# Tuning a helical minibinder against a YecR-like lipoprotein

The target was a bacterial YecR-like lipoprotein: MRKTLLVLLASTLILSGCATKKQLVPTGGSKADGTVRMSYSYGMFEQPVVDPQQGLADAKTRCSAWGYSGAEAFGGSTSVCSQMSSSGCTMTTVTTEYQCTGDLKK

The starting design was a 75-residue minibinder: NAKLDIILKVLKTVEENEGESPRKAAEKAIHVVLKEMRKLMKEIKSPLERAAALEFAKLVIRGIRIYAAELENHQ

Backbone model:
Amino acid sequence: MRKTLLVLLASTLILSGCATKKQLVPTGGSKADGTVRMSYSYGMFEQPVVDPQQGLADAKTRCSAWGYSGAEAFGGSTSVCSQMSSSGCTMTTVTTEYQCTGDLKK
Amino acid sequence: NAKLDIILKVLKTVEENEGESPRKAAEKAIHVVLKEMRKLMKEIKSPLERAAALEFAKLVIRGIRIYAAELENHQ
Repeated sequence: MRKTLLVLLASTLILSGCATKKQLVPTGGSKADGTVRMSYSYGMFEQPVVDPQQGLADAKTRCSAWGYSGAEAFGGSTSVCSQMSSSGCTMTTVTTEYQCTGDLKK
Repeated sequence: NAKLDIILKVLKTVEENEGESPRKAAEKAIHVVLKEMRKLMKEIKSPLERAAALEFAKLVIRGIRIYAAELENHQ
């Protein structure tokens, strides 16, 4: 009984203390408008951690491939529930959108 | 009200810069939109309102680019 309690307590400390690193991945955009959408998803028991510089760097790379000079974030992010249960949302998808800047011919 | 403020700032930025370089005026105006959107998105909590604000900003930026391209074609 004490050993079972210790294992349960140790497990909860490990699980509840862990941040989950997430990669922003391209999910859409428009060459004509010069927009790039980068997204990640996390579950209801995850505390997602993203590197904003990873998302911005990838957006700049995609904009450059189209001939733009750079990219800037629109600011903030949008969240939608991508999976619902009777107890509430079980998966959330977060999208950050970036505007390609500069001349399209570059 | 925030949308009107953004439009007024864009118009001012374009007016101040278009005579010398339509491309530069467009870049400065786009930067103004992005700067103001970053401020606005910190305050909006409703997912629907956030989506609408984002679509508004994209339409404004599209308009800026169309206008600048037309100015270049007439020069």

The site was a patch of strands and loops around target F74. Binder helices 2 and 3 covered it, setting L34, L54, A57 and I61 against the aromatic ring. Around them, binder R23, R38, K58 and R62 formed salt bridges with target D103, E72, E97 and D33, respectively. All structures and effects on binding described here came from computation, and none was measured.

## 1. R65K

The R65K variant was predicted to bind about as strongly as the starting design. On helix 3, R65 had hydrogen-bonded to the backbone of target D33 and C100, whereas lysine only grazed D33, Y68 and Q99. The pose shifted and binder R23 lost its salt bridge to target D103. A long, positive side chain apparently sufficed without those bonds, but arginine was kept.

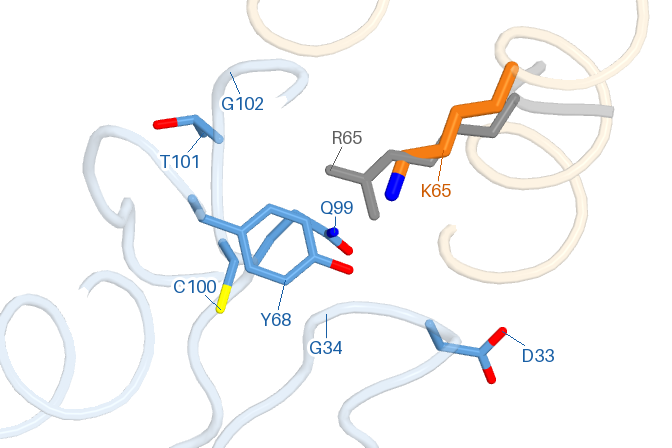
R65K near target D33, Y68, Q99 and C100, with the old side chain gray, the new one orange and target residues blue. Throughout, dashed lines are the polar contacts of just the one model drawn; only those that persist from model to model count as bonds in the text.

## 2. E27D

Introducing E27D left predicted binding steady. The glutamate on helix 2 had rested against target G102 and hydrogen-bonded to its backbone. The shorter aspartate gave up both contacts and lay near the like charge of target D103, at surprisingly little cost. The swap was not kept.

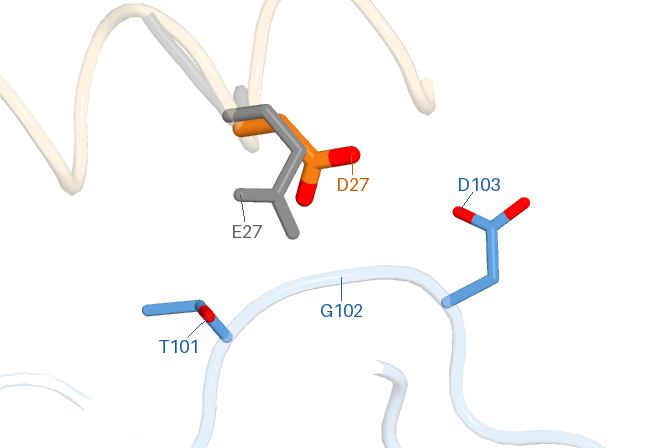
E27D beside target T101, G102 and D103.

## 3. R65Q

In the modelled complex, R65Q bound less favorably than the current lead, and no reliable pose emerged. Glutamine can donate hydrogen bonds, but it lacks the reach and charge that arginine brought to the backbone of target D33 and C100. Since lysine had been tolerated, those properties probably mattered more than the particular bonds.

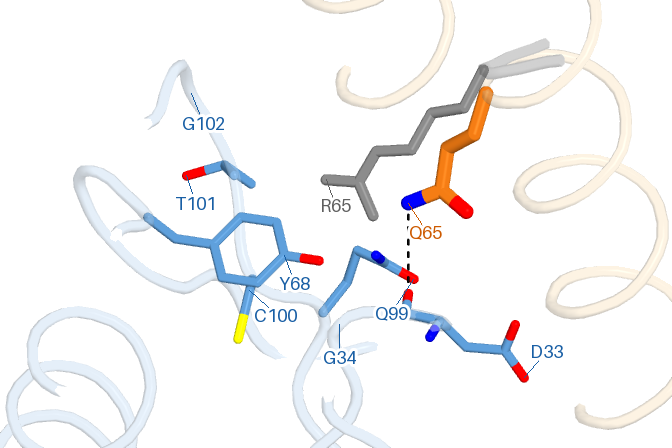
R65Q with target D33, Y68, Q99 and C100.

## 4. I30W

I30W was strongly unfavorable for predicted binding. I30, on helix 2, had only brushed target Q99, and with tryptophan the binder could not be placed with confidence. The large indole may have crowded the target or disturbed the binder's own packing.

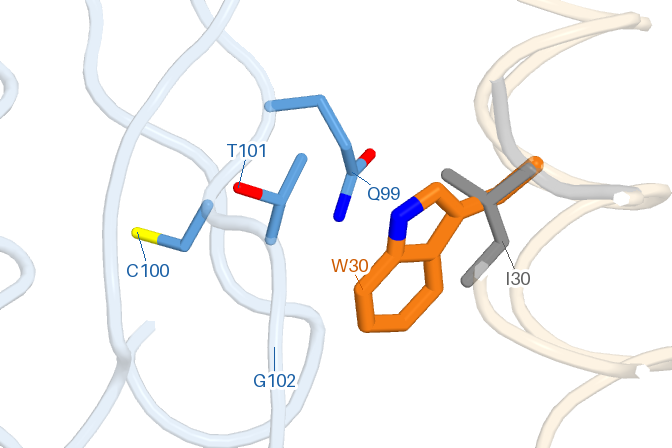
I30W laid onto the earlier design's pose, near target Q99 through G102.

## 5. L34F

Carrying L34F, the binder was expected to be much weaker than the current lead. L34 had nestled from helix 2 against target E72, F74 and Q99, in the middle of the interface. The variant's docking was uncertain, but a rigid, larger ring plausibly did not fit the space leucine had filled.

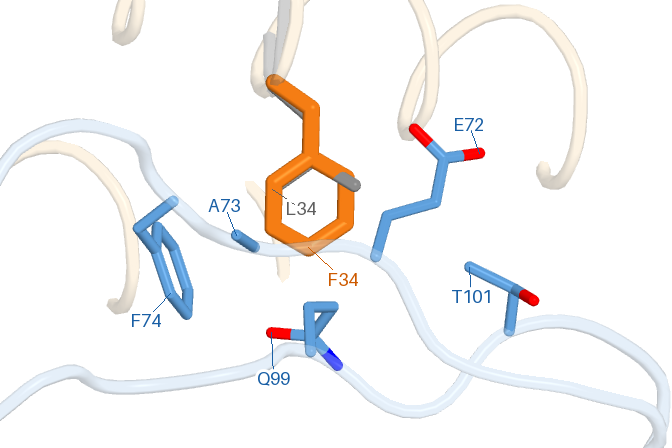
L34F laid onto the earlier design's pose, facing target E72, F74 and Q99.

## 6. I61Y

The binder bearing I61Y was predicted to hold the target far less well. From helix 3, I61 had pressed against target F74 and Q99, and tyrosine gave no trustworthy complex. Its bulk and polar hydroxyl probably suited this spot poorly compared with a compact aliphatic side chain.

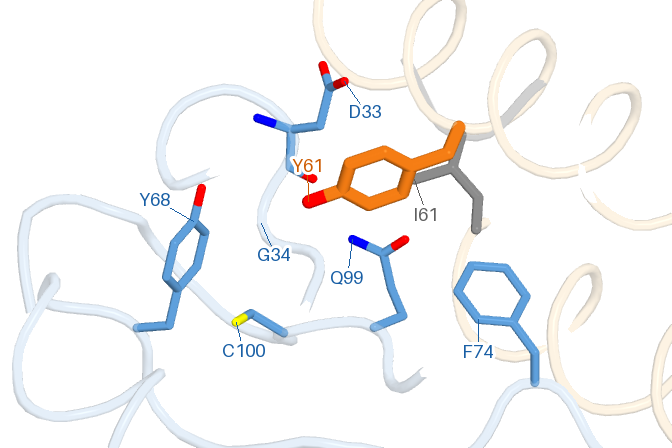
I61Y laid onto the earlier design's pose, near target F74 and Q99.

## 7. L34N

The L34N variant was computed to bind more weakly than the current lead, with no dependable pose. Asparagine is close to leucine in shape, but it puts a polar amide where a nonpolar surface had met target F74. Taken with L34F, this suggested that both size and hydrophobicity mattered here.

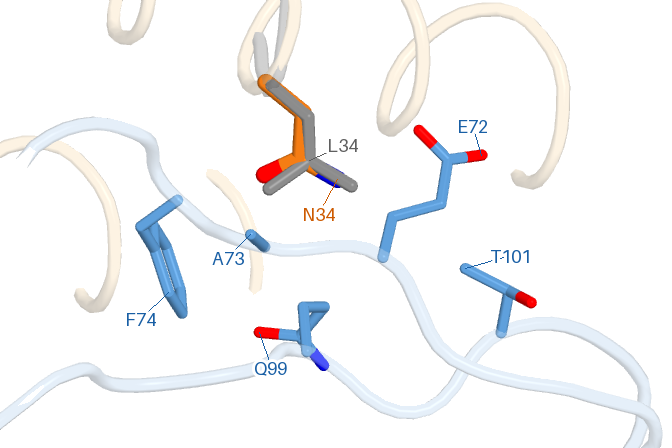
L34N laid onto the earlier design's pose, facing target E72, F74 and Q99.

## 8. R50H

With R50H introduced, predicted binding became much tighter, and this variant became the current lead. R50, on helix 3, had hydrogen-bonded to the backbone of target S77. Histidine instead lay against S77 and hydrogen-bonded to target T78, and the pose shifted. A compact polar ring may have fitted these small hydroxyl-bearing residues better than a long, flexible arginine, though the repositioning could also have contributed.

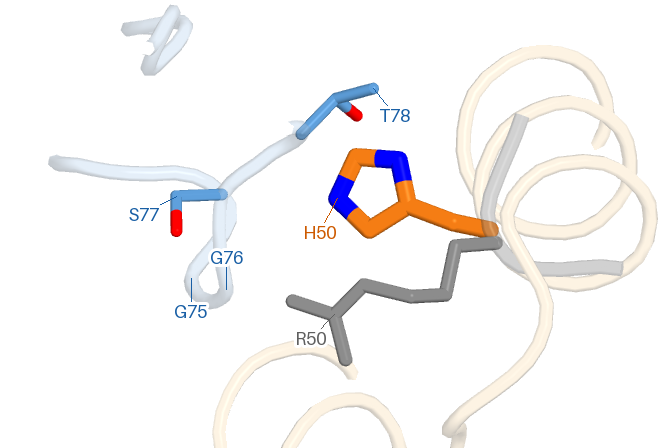
R50H beside target G75, G76, S77 and T78.

## 9. R65N

In the modelled complex, R65N bound far less favorably than the current lead. The arginine's bonds to the backbone of target D33 and C100 gave way to an unresolved pose. Asparagine is neutral like glutamine and shorter still, which again pointed to a need for length and positive charge.

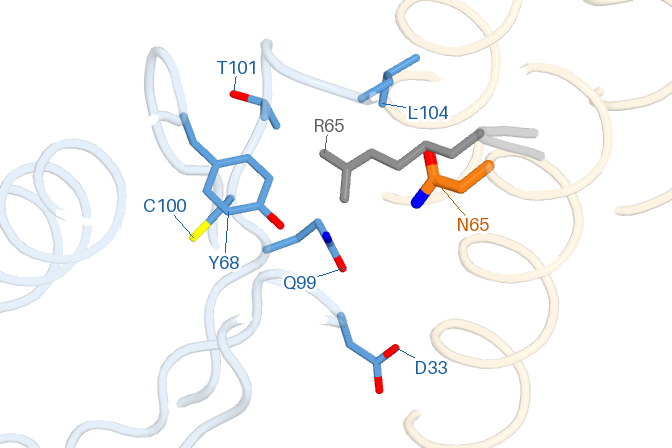
R65N with target D33, Y68, Q99 and C100.

## 10. R23Y

R23Y was neutral for predicted binding. In the current lead, R23 on helix 2 no longer had a persistent target contact. Tyrosine leaned on target L104, and binder R38 gained packing against target A73. Neither brought a clear benefit, so arginine stayed.

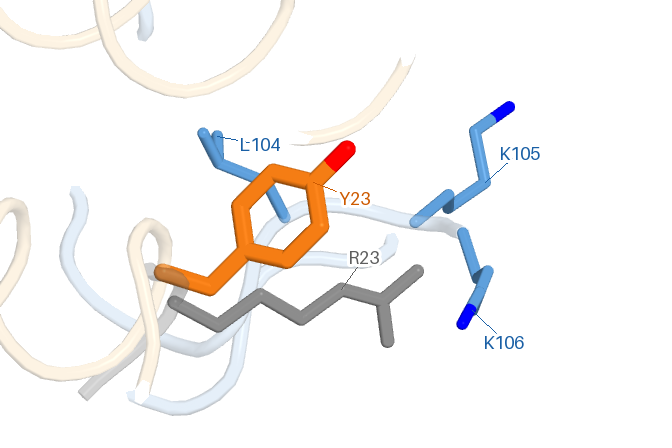
R23Y near target L104, K105 and K106.

## 11. A25T

Carrying A25T, the binder was expected to be stronger, and it took over as the current lead. Neither alanine nor threonine at this helix 2 position made steady contact with the target. Binder R38 gained packing against target A73, but that had also happened with R23Y to no advantage. The contacts therefore did not explain the gain, which may have come from within the binder.

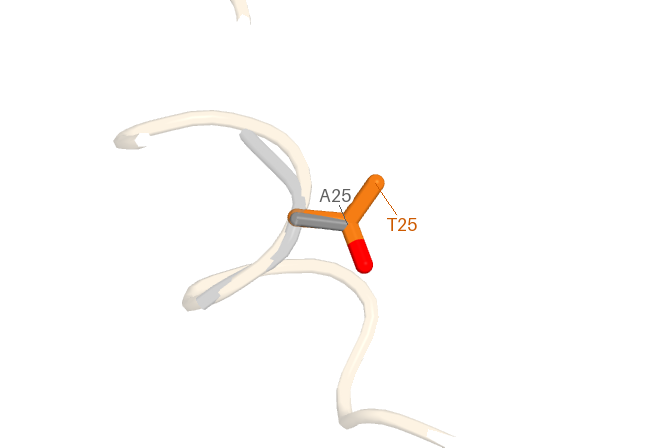
A25T, with no target residue close enough to be drawn.

## 12. R23Y

Now on the T25 background, the binder bearing R23Y was predicted to hold the target about as well as the current lead. Arginine had just skimmed target D103 and K106, and tyrosine skimmed only D103. This peripheral position seemed to contribute little with either residue, and R23 remained.

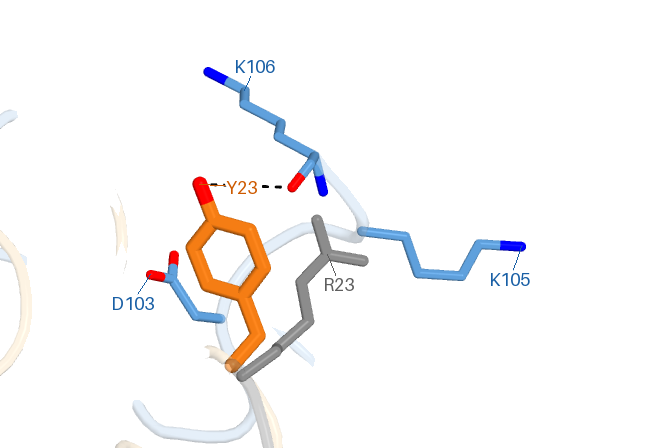
R23Y near target D103, K105 and K106.

## 13. I61Y

Evaluated again with H50 and T25 in place, I61Y was computed to bind far more weakly than the current lead. Isoleucine had still been seated against target F74 and Q99, and tyrosine once more left the docking uncertain. Gains elsewhere had evidently not made this position any more accommodating.

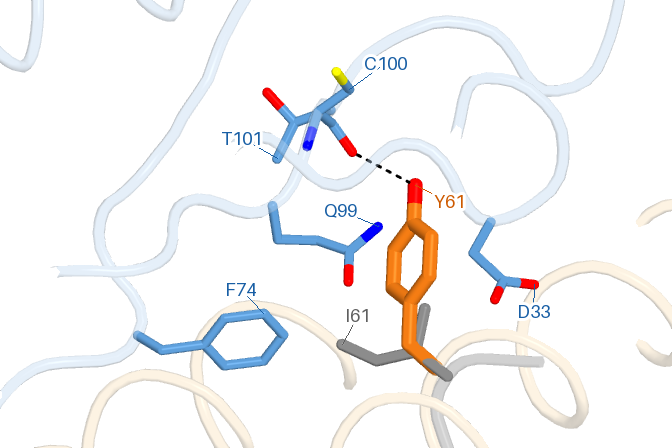
I61Y with target D33, F74, Q99 and C100.

## 14. L54Q

Introducing L54Q loosened predicted binding greatly, and no convincing pose was found. L54, on helix 3, had lain against target F74 and E97. Glutamine might in principle hydrogen-bond to E97, but the loss of nonpolar cover for the F74 ring probably outweighed any such benefit.

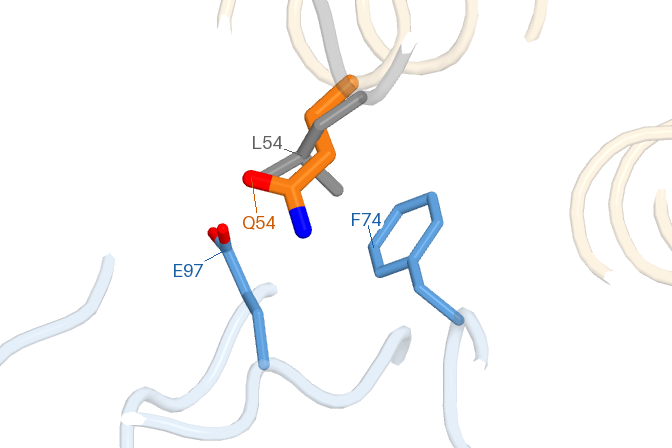
L54Q facing target F74 and E97.

## 15. K58L

In the modelled complex, K58L bound much less favorably, without a well-defined placement. The lysine on helix 3 had packed against target T35 and F74 and formed a salt bridge with E97, despite the like charge of target R37 nearby. Leucine would remove that repulsion but also the salt bridge. The position seemed to need both lysine's hydrocarbon stem and its charged tip.

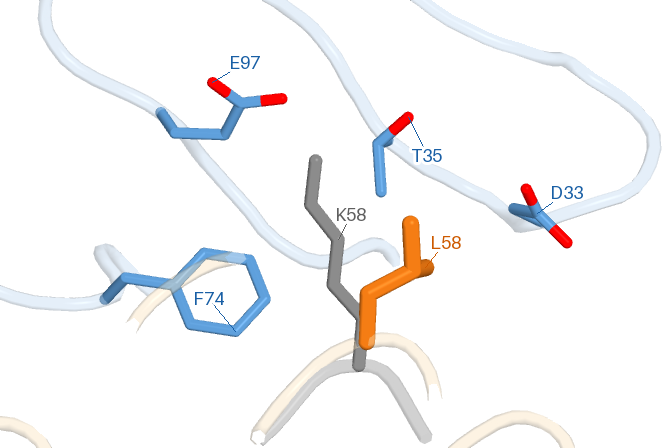
K58L near target T35, F74 and E97.

## 16. L34M

L34M was strongly unfavorable for predicted binding. Methionine touched the same target residues as leucine had: E72, F74 and Q99. Elsewhere, binder R65 gained packing against target Y68, while binder E27 lost its hold on target G102 and binder R38 its packing against target A73.

Those losses explained little, as E27D had shed the G102 contacts with no clear cost. With phenylalanine and asparagine also disfavored, the likeliest reading was that this spot needed leucine's branched shape as well as its hydrophobicity.

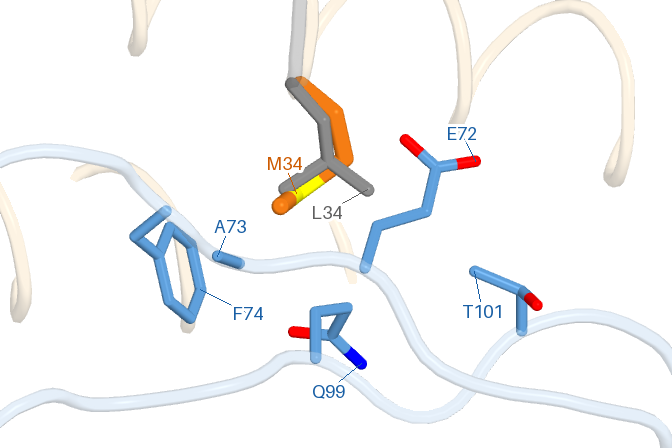
L34M facing target E72, F74 and Q99.

## 17. L11R

Carrying L11R, the binder was expected to be stronger than the current lead, and the swap was kept. Position 11 lay on helix 1, where neither leucine nor arginine made lasting contact with the target. Arginine may have suited the binder's own surface or overall charge better, but the contacts offered no explanation.

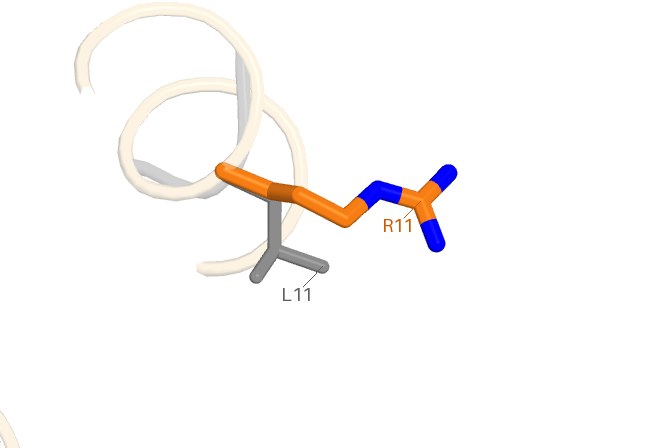
L11R, with no target residue close enough to be drawn.

## What the predictions favored

The best design combined R50H, A25T and L11R. It had a confidently modelled interface and was predicted to bind far better than the start.

Its sequence was: NAKLDIILKVRKTVEENEGESPRKTAEKAIHVVLKEMRKLMKEIKSPLEHAAALEFAKLVIRGIRIYAAELENHQ

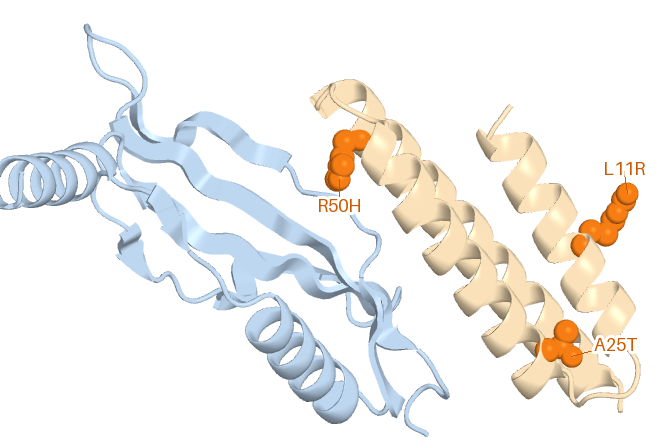
The whole final complex, with the target pale blue, the binder pale orange and the side chains that differ from the start as orange spheres.

Above all, the predictions favored a close aliphatic fit around target F74, supplied by binder L34, L54, A57 and I61. They disfavored aromatic rings at 34 and 61, tryptophan at 30, and polar amides at 34 and 54. Even methionine was a poor substitute for L34.

Around that core, they favored lysine over leucine at binder position 58, paired with target E97. At 65 they favored a long, positive side chain over a neutral amide, facing the backbone of target D33 and C100. The salt bridges from binder R38 to target E72 and from binder R62 to target D33 persisted, but neither binder position was varied.

The largest predicted gain came from histidine at binder position 50. In the final model it lay against target S77 and T78, although its hydrogen bond to T78 was no longer seen. Binder positions 23 and 27 tolerated the swaps tried, while T25 and R11 helped from outside the interface for reasons that remained unclear. Overall, the models favored an undisturbed aliphatic core on F74, long positive side chains around it, and a compact polar ring against S77 and T78.